Q: The target is a DUF342 domain-containing protein from Enterococcaceae, possibly just one domain of it: MGNKNEQERSRNNRLISEKERNIDELSDDRRKLEDSLLFLNDHLQRGYRSLTSINEEDLRDGDHETLRLQRMNEEQEQLFHRHLQETEEEVLESYRSQRKVLDGEIEKLHKKRSEIPWD

The starting minibinder is: MSKVEKLKKKIKKIKKDFKKEFKKGKKKGKSSKAKQYLKKAEEFVKPVLESIEDILKFTKSEKVLELLEELLEDAKEGVKNNYKKIKKKK

Structure prediction before any mutation:
Amino acid sequence: MGNKNEQERSRNNRLISEKERNIDELSDDRRKLEDSLLFLNDHLQRGYRSLTSINEEDLRDGDHETLRLQRMNEEQEQLFHRHLQETEEEVLESYRSQRKVLDGEIEKLHKKRSEIPWD
Amino acid sequence: MSKVEKLKKKIKKIKKDFKKEFKKGKKKGKSSKAKQYLKKAEEFVKPVLESIEDILKFTKSEKVLELLEELLEDAKEGVKNNYKKIKKKK
């Protein structure tokens, strides 16, 4: 019933299934993280527009202090876009790295399984 | 303390600080412009904090957490600087 070769094949199959579940979980986490980053980008963009709306009248009047604050807000908005792009790139790179490891482990397990003798 | 726990603690502090400012803004004697500003500040800060809390559910990456902390500080500073201007002008 459970000879050594069949037990090794069964153990190998369980490991492959575990790695496949890990890939599914990794993909789900990446998707959720990317969605949350899109929401963050939208909220930050709306937030900086709200600061502009507060300053709108004084900007039309050419107020020097308000012009300086608006320039600071615009610089900060540019910086957040840069950091958000870096975050998105880091998320993708992390996914690719972890996916490559899992794919390699599955490939090795498939090769090992194909080498197990049949009785 | 993990980076995630440190950031969660900072988020709690920011929430507490903004609750204090919102209470002050509701007090009698505040100008209509100051009240309007506090409403806009809440509309900015609250969704940002919620988005960061959601992101913390899915990553432990130190680089991502550093970038999120910097974004949060920038948003907080922007709100603070614009509020100072409104307070001065009344």

A: All structures and binding changes here are computed predictions, not measurements.

Q: The binder's Val48 rests against the target's Leu44. Should I expect arginine in place of Val48 to boost binding?

A: No, expect a decline. The model finds no reliable bound arrangement, perhaps because a long, charged side chain suits this greasy spot poorly.

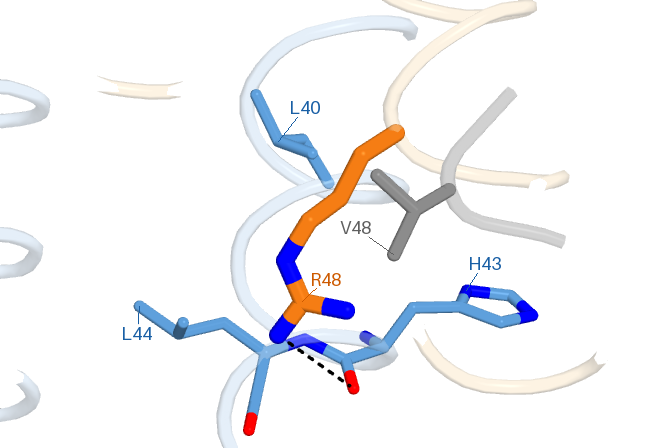
Arginine in place of Val48 near the target's Leu40, His43 and Leu44, with the old side chain gray, the new one orange and target residues blue. Dashes in these pictures mark polar contacts in a single prediction; a bond that most other predictions lack is treated as absent in the text.

Q: Phe44 lies against the target's Leu44, Gly47, Tyr48 and Leu51. True or false: isoleucine in place of Phe44 would cost the binder some binding.

A: True, binding is predicted to fall. The complex becomes uncertain; the smaller side chain may leave this patch underfilled in the starting design.

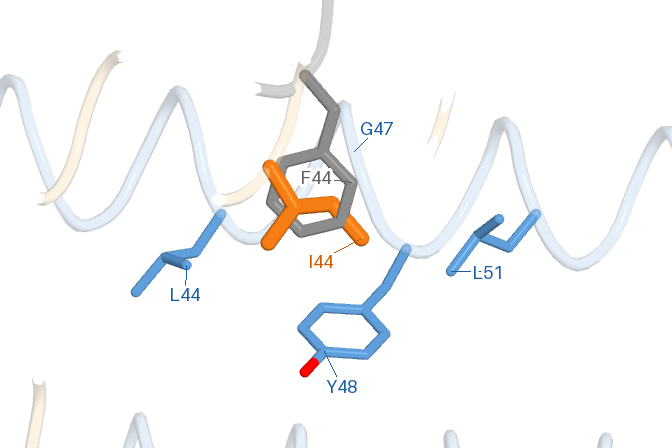
Isoleucine in place of Phe44, with the target's Leu44, Gly47, Tyr48 and Leu51.

Q: Ile55 touches the target's Leu33, Ser36, Leu37 and Leu40. Assess whether tyrosine in place of Ile55 damages binding.

A: It does; predicted binding suffers. No convincing placement emerges, possibly because a bulky, rigid ring fits badly among those leucines.

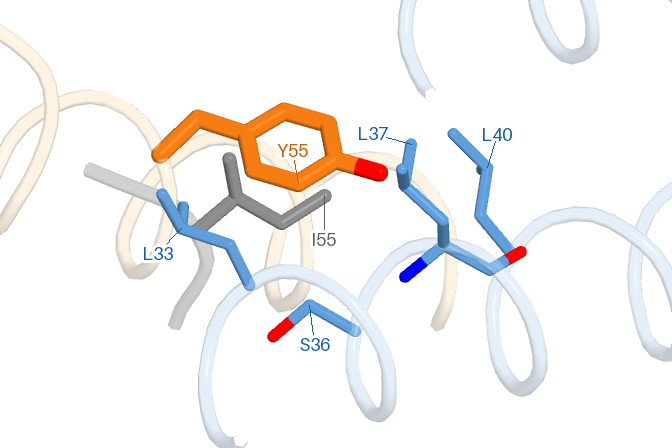
Tyrosine in place of Ile55, with the target's Leu33, Ser36, Leu37 and Leu40.

Q: Lys84 has no lasting contact with the target. Does glutamate in place of Lys84 hurt binding?

A: No, computed binding is essentially unchanged. Glutamate makes no lasting contact either, which probably explains why the charge reversal is tolerated.

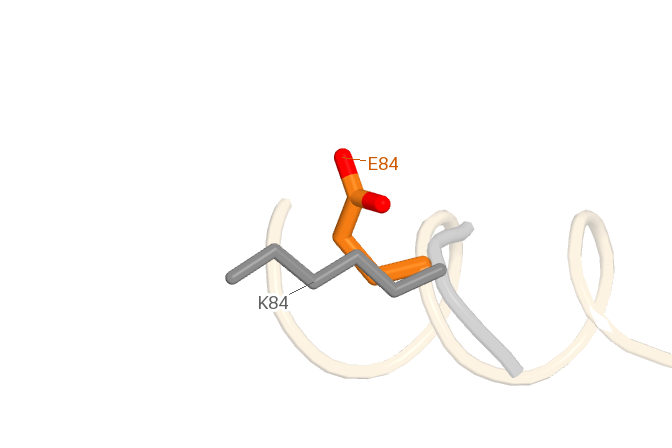
Glutamate in place of Lys84, with no target residue near enough to show.

Q: Thr59, in a binder loop, meets the target's Leu33. Does methionine in place of Thr59 weaken the interaction?

A: Yes, the modelled interaction weakens. The binder's placement becomes doubtful, so any crowding by the longer side chain is only a guess. The starting design remains the running best.

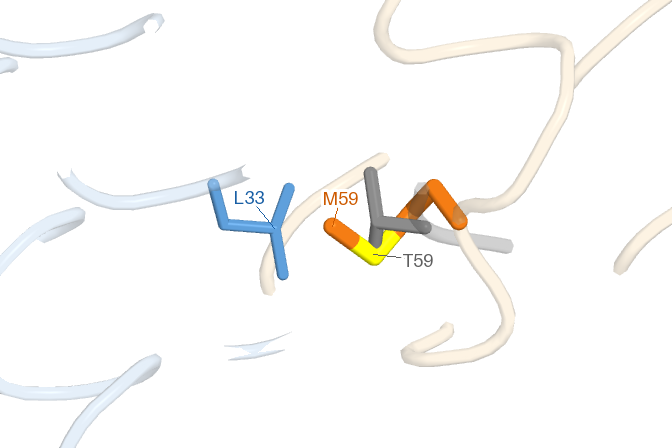
Methionine in place of Thr59, beside the target's Leu33.

Q: The next step combines glutamate in place of Lys40, isoleucine in place of Phe44, aspartate in place of Ser61 and tyrosine in place of Lys85. On the target, Lys40 touches Ile54, Phe44 covers the Leu51 patch, and Ser61 grazes Glu90. Lys85 hydrogen-bonds to Asn55, pairs with Asp58 and touches Thr66 and Leu69. Is binding lower or higher afterward?

A: Far higher, by prediction, and this becomes the running best. Glu40 still touches the target's Ile54 and hydrogen-bonds to Ser50. Ile44 meets the target's Gly47, Tyr48 and Leu51, with a backbone hydrogen bond to His43. Asp61 hydrogen-bonds to the target's Ser94, despite nearing the like-charged Glu90, and Tyr85 rests on Leu69.

The binder's Lys33 and Gln36 also reach the target's Ile54, while some other contacts lapse, suggesting a shifted fit. No single swap can take the credit, and since Ile44 alone did worse, its effect seems to depend on context.

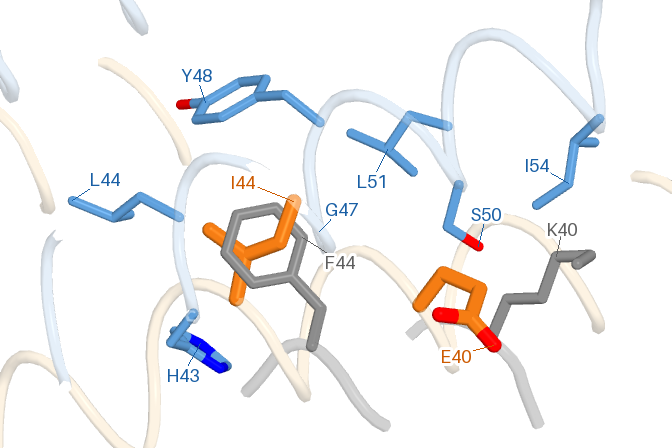
Isoleucine in place of Phe44 and glutamate in place of Lys40, with target residues including His43, Tyr48, Ser50, Leu51 and Ile54.

Q: Glu77 only brushes the target's Gln76. Should I expect lysine in place of Glu77 to boost binding?

A: No, expect no real change. Lysine is just as marginal there, so its charge probably matters little.

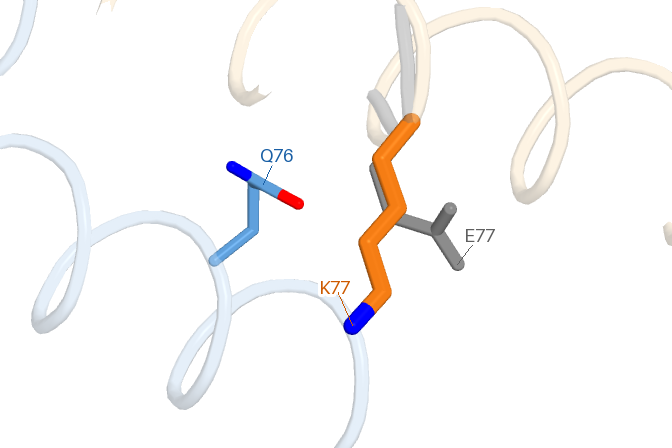
Lysine in place of Glu77, near the target's Gln76.

Q: The binder's Glu43 shares a backbone hydrogen bond with the target's His43. True or false: isoleucine in place of Glu43 would cost some binding.

A: True, the model predicts a loss. Ile43 keeps no stable contact, and the neighboring Ile44 also loses its bond to the target's His43, hinting that the helix sits differently.

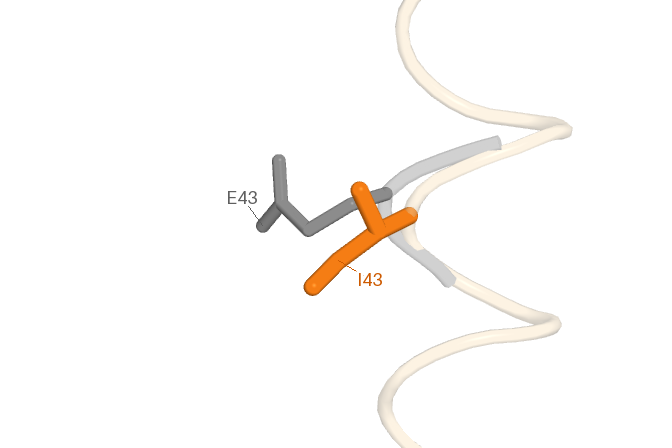
Isoleucine in place of Glu43, with no target residue close enough to draw.

Q: Lys88 now sits near the target's Arg68, also positive. Assess whether valine in place of Lys88 damages binding.

A: It doesn't; predicted binding improves, and the running best takes this swap. Valine settles against the target's Glu65, and removing the charge likely relieves repulsion.

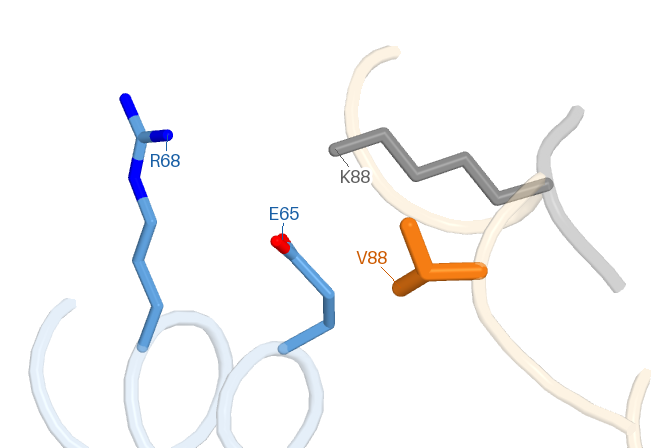
Valine in place of Lys88, with the target's Glu65 and Arg68.

Q: Take aspartate in place of Glu40, proline in place of Ile44, glutamate in place of Ser51 and threonine in place of Asp54. On the target, Glu40 engages Ser50 and Ile54, Ile44 engages His43 and the Leu51 patch, Ser51 touches Leu40, and Asp54 skims Ser36. Do these swaps hurt binding?

A: Yes, they hurt predicted binding badly. The hydrogen bonds to the target's Ser50 and His43 disappear, although Glu51 gains one to Ser36, and Thr54 stays peripheral. Proline may distort the helix, and Glu51 brings charge against the target's Phe39 and Leu40, but neither effect is isolated.

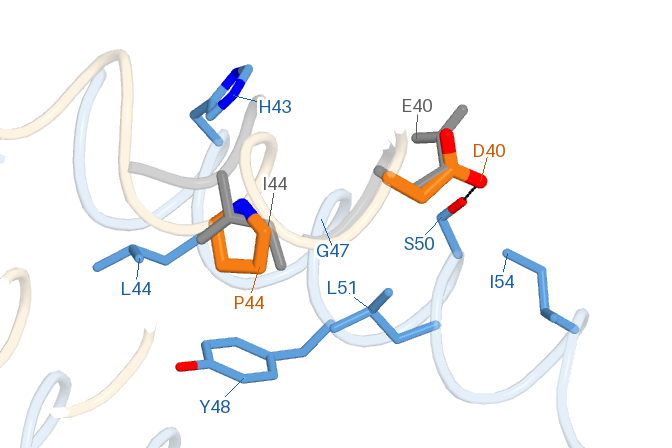
Proline in place of Ile44 and aspartate in place of Glu40, with target residues including His43, Tyr48, Ser50, Leu51 and Ile54.

Q: In the running best, Ile55 contacts the target's Leu33, Ser36 and Leu37. Does methionine in place of Ile55 weaken the interaction?

A: No, the interaction is predicted to tighten, making this the running best. Methionine touches the same residues, so the contacts alone don't explain it. Its flexible, unbranched chain may fit the leucines better than isoleucine or tyrosine.

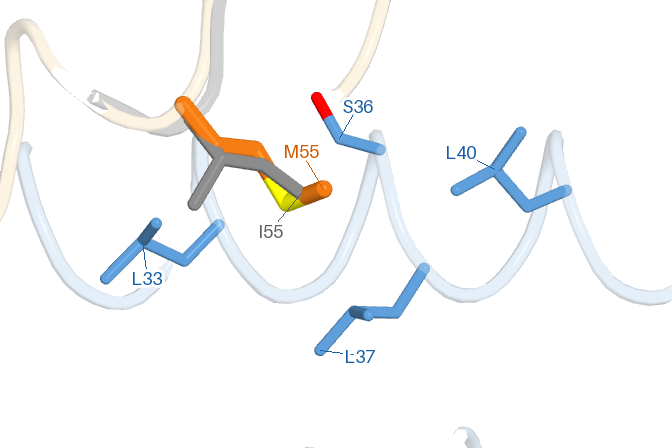
Methionine in place of Ile55, with the target's Leu33, Ser36, Leu37 and Leu40.

Q: Ala75 hardly reaches the target's Phe80. Is binding lower or higher with arginine in place of Ala75?

A: Lower, the model predicts. Arginine lies against the target's Phe80 and hydrogen-bonds to Tyr48, but the binder's Ile44 loses Tyr48, Lys33 loses Ile54, and Asp74 loses its bond to Gln76. Making room for it may disturb the wider fit.

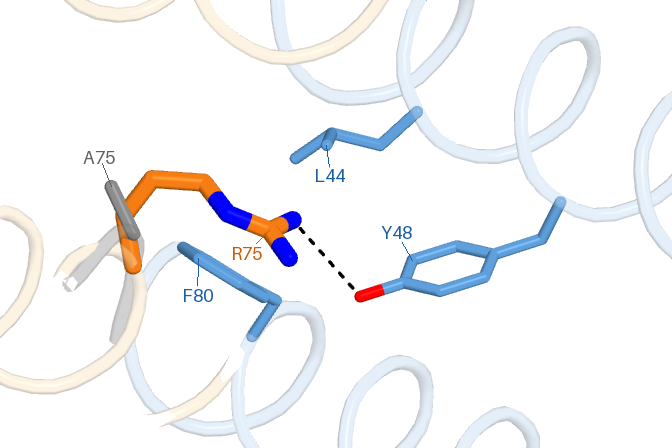
Arginine in place of Ala75, with the target's Leu44, Tyr48 and Phe80.

Q: Consider aspartate in place of Tyr37, aspartate in place of Glu43, serine in place of Asp61 and asparagine in place of Ala75. On the target, Tyr37 touches Leu51, Ile54 and Leu69 and hydrogen-bonds to Asn73; Glu43 bonds to His43, Asp61 bonds to Ser94, and Ala75 grazes Phe80. Should I expect a boost?

A: No, a decline is expected. All four new residues make only glancing contact, and those three hydrogen bonds vanish. The losses may add up, but no one swap can be blamed.

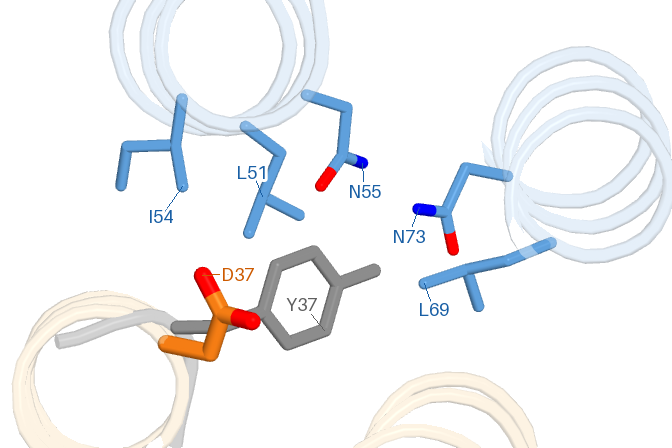
Aspartate in place of Tyr37, with the target's Leu51, Ile54, Asn55, Leu69 and Asn73.

Q: Phe58 leans on the target's Asp29, Lys32 and Leu33. True or false: histidine in place of Phe58 would cost some binding.

A: False; predicted binding is retained. Histidine keeps those contacts and hydrogen-bonds to the target's Asp29, so this partly polar edge seems to accept either ring.

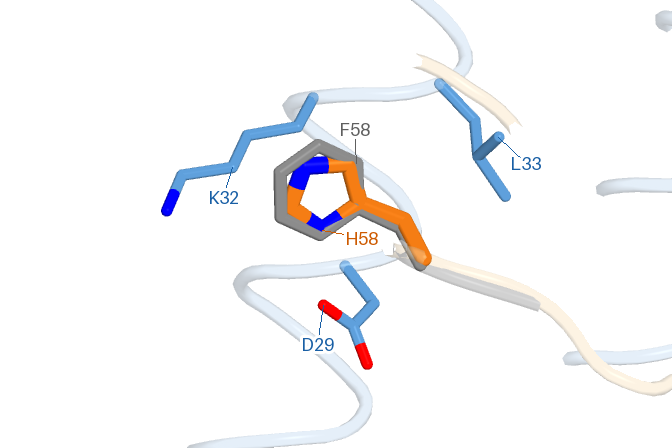
Histidine in place of Phe58, with the target's Asp29, Lys32 and Leu33.

Q: Tyr37 still engages the target's Leu51, Ile54, Leu69 and Asn73. Assess whether serine in place of Tyr37 damages binding.

A: It doesn't; computed binding is stable. Serine scarcely reaches the target, but the binder's Glu40 now rests on the target's Ser50 and Leu51, perhaps compensating. The tyrosine appears less necessary than its contacts suggest.

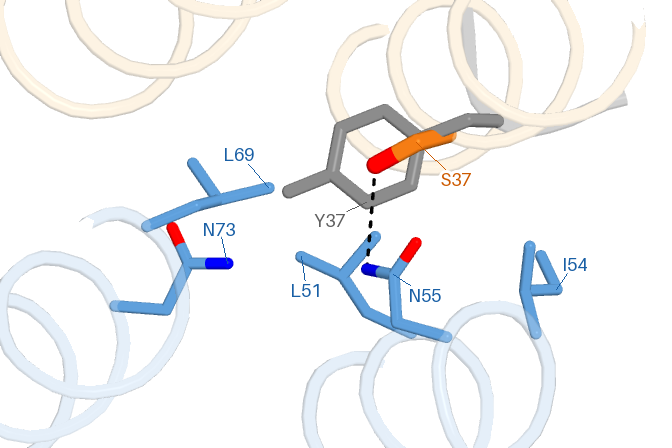
Serine in place of Tyr37, with the target's Leu51, Ile54, Asn55, Leu69 and Asn73.

Q: Lys89 hydrogen-bonds to the target's Asn55 and forms a salt bridge with Asp58. Does arginine in place of Lys89 hurt binding?

A: No, expected binding is essentially unchanged. Arginine pairs with the target's Asp58 and Asp63 and hydrogen-bonds to Thr66, while the binder's Tyr85 loses Arg68 and Met72. The gains and losses may cancel.

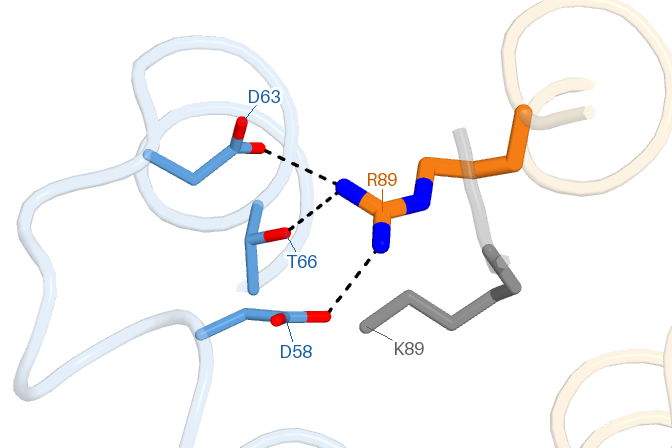
Arginine in place of Lys89, with the old binder overlaid on the new pose and the target's Asp58, Asp63 and Thr66.

Q: Which design comes out best overall?

A: The one carrying Glu40, Ile44, Met55, Asp61, Tyr85 and Val88, with a confidently modelled interface and far better predicted binding than the start: MSKVEKLKKKIKKIKKDFKKEFKKGKKKGKSSKAKQYLKEAEEIVKPVLESIEDMLKFTKDEKVLELLEELLEDAKEGVKNNYKYIKVKK

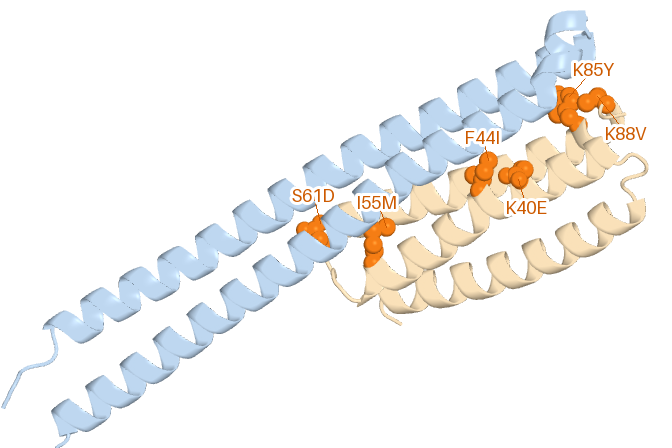
The whole final complex, with the target pale blue, the binder pale orange and side chains that differ from the start as orange spheres.

Q: What does this target want from a binder?

A: The predictions favor two helices presenting mostly nonpolar side chains to its leucine-rich face. Binder position 55 prefers flexible methionine against the target's Leu33 and Leu37, valine suits 48 against Leu40 and Leu44, and threonine suits 59. Position 44 covers the target's Gly47, Tyr48 and Leu51, with isoleucine favored only alongside Glu40, Asp61 and Tyr85. The binder's Val64, Leu67 and Leu71 line the target from His83 to Val91, though no step tests them.

At the edges, the predictions favor keeping Glu43 by the target's His43 and uncharged valine at 88 near its Arg68. Either positive residue serves at 89, and positions 37, 58, 77 and 84 allow some variety. They disfavor arginine at 48 or 75, tyrosine at 55, methionine at 59, isoleucine at 43 and, less certainly, proline at 44. Extra contacts alone do not guarantee better predicted binding.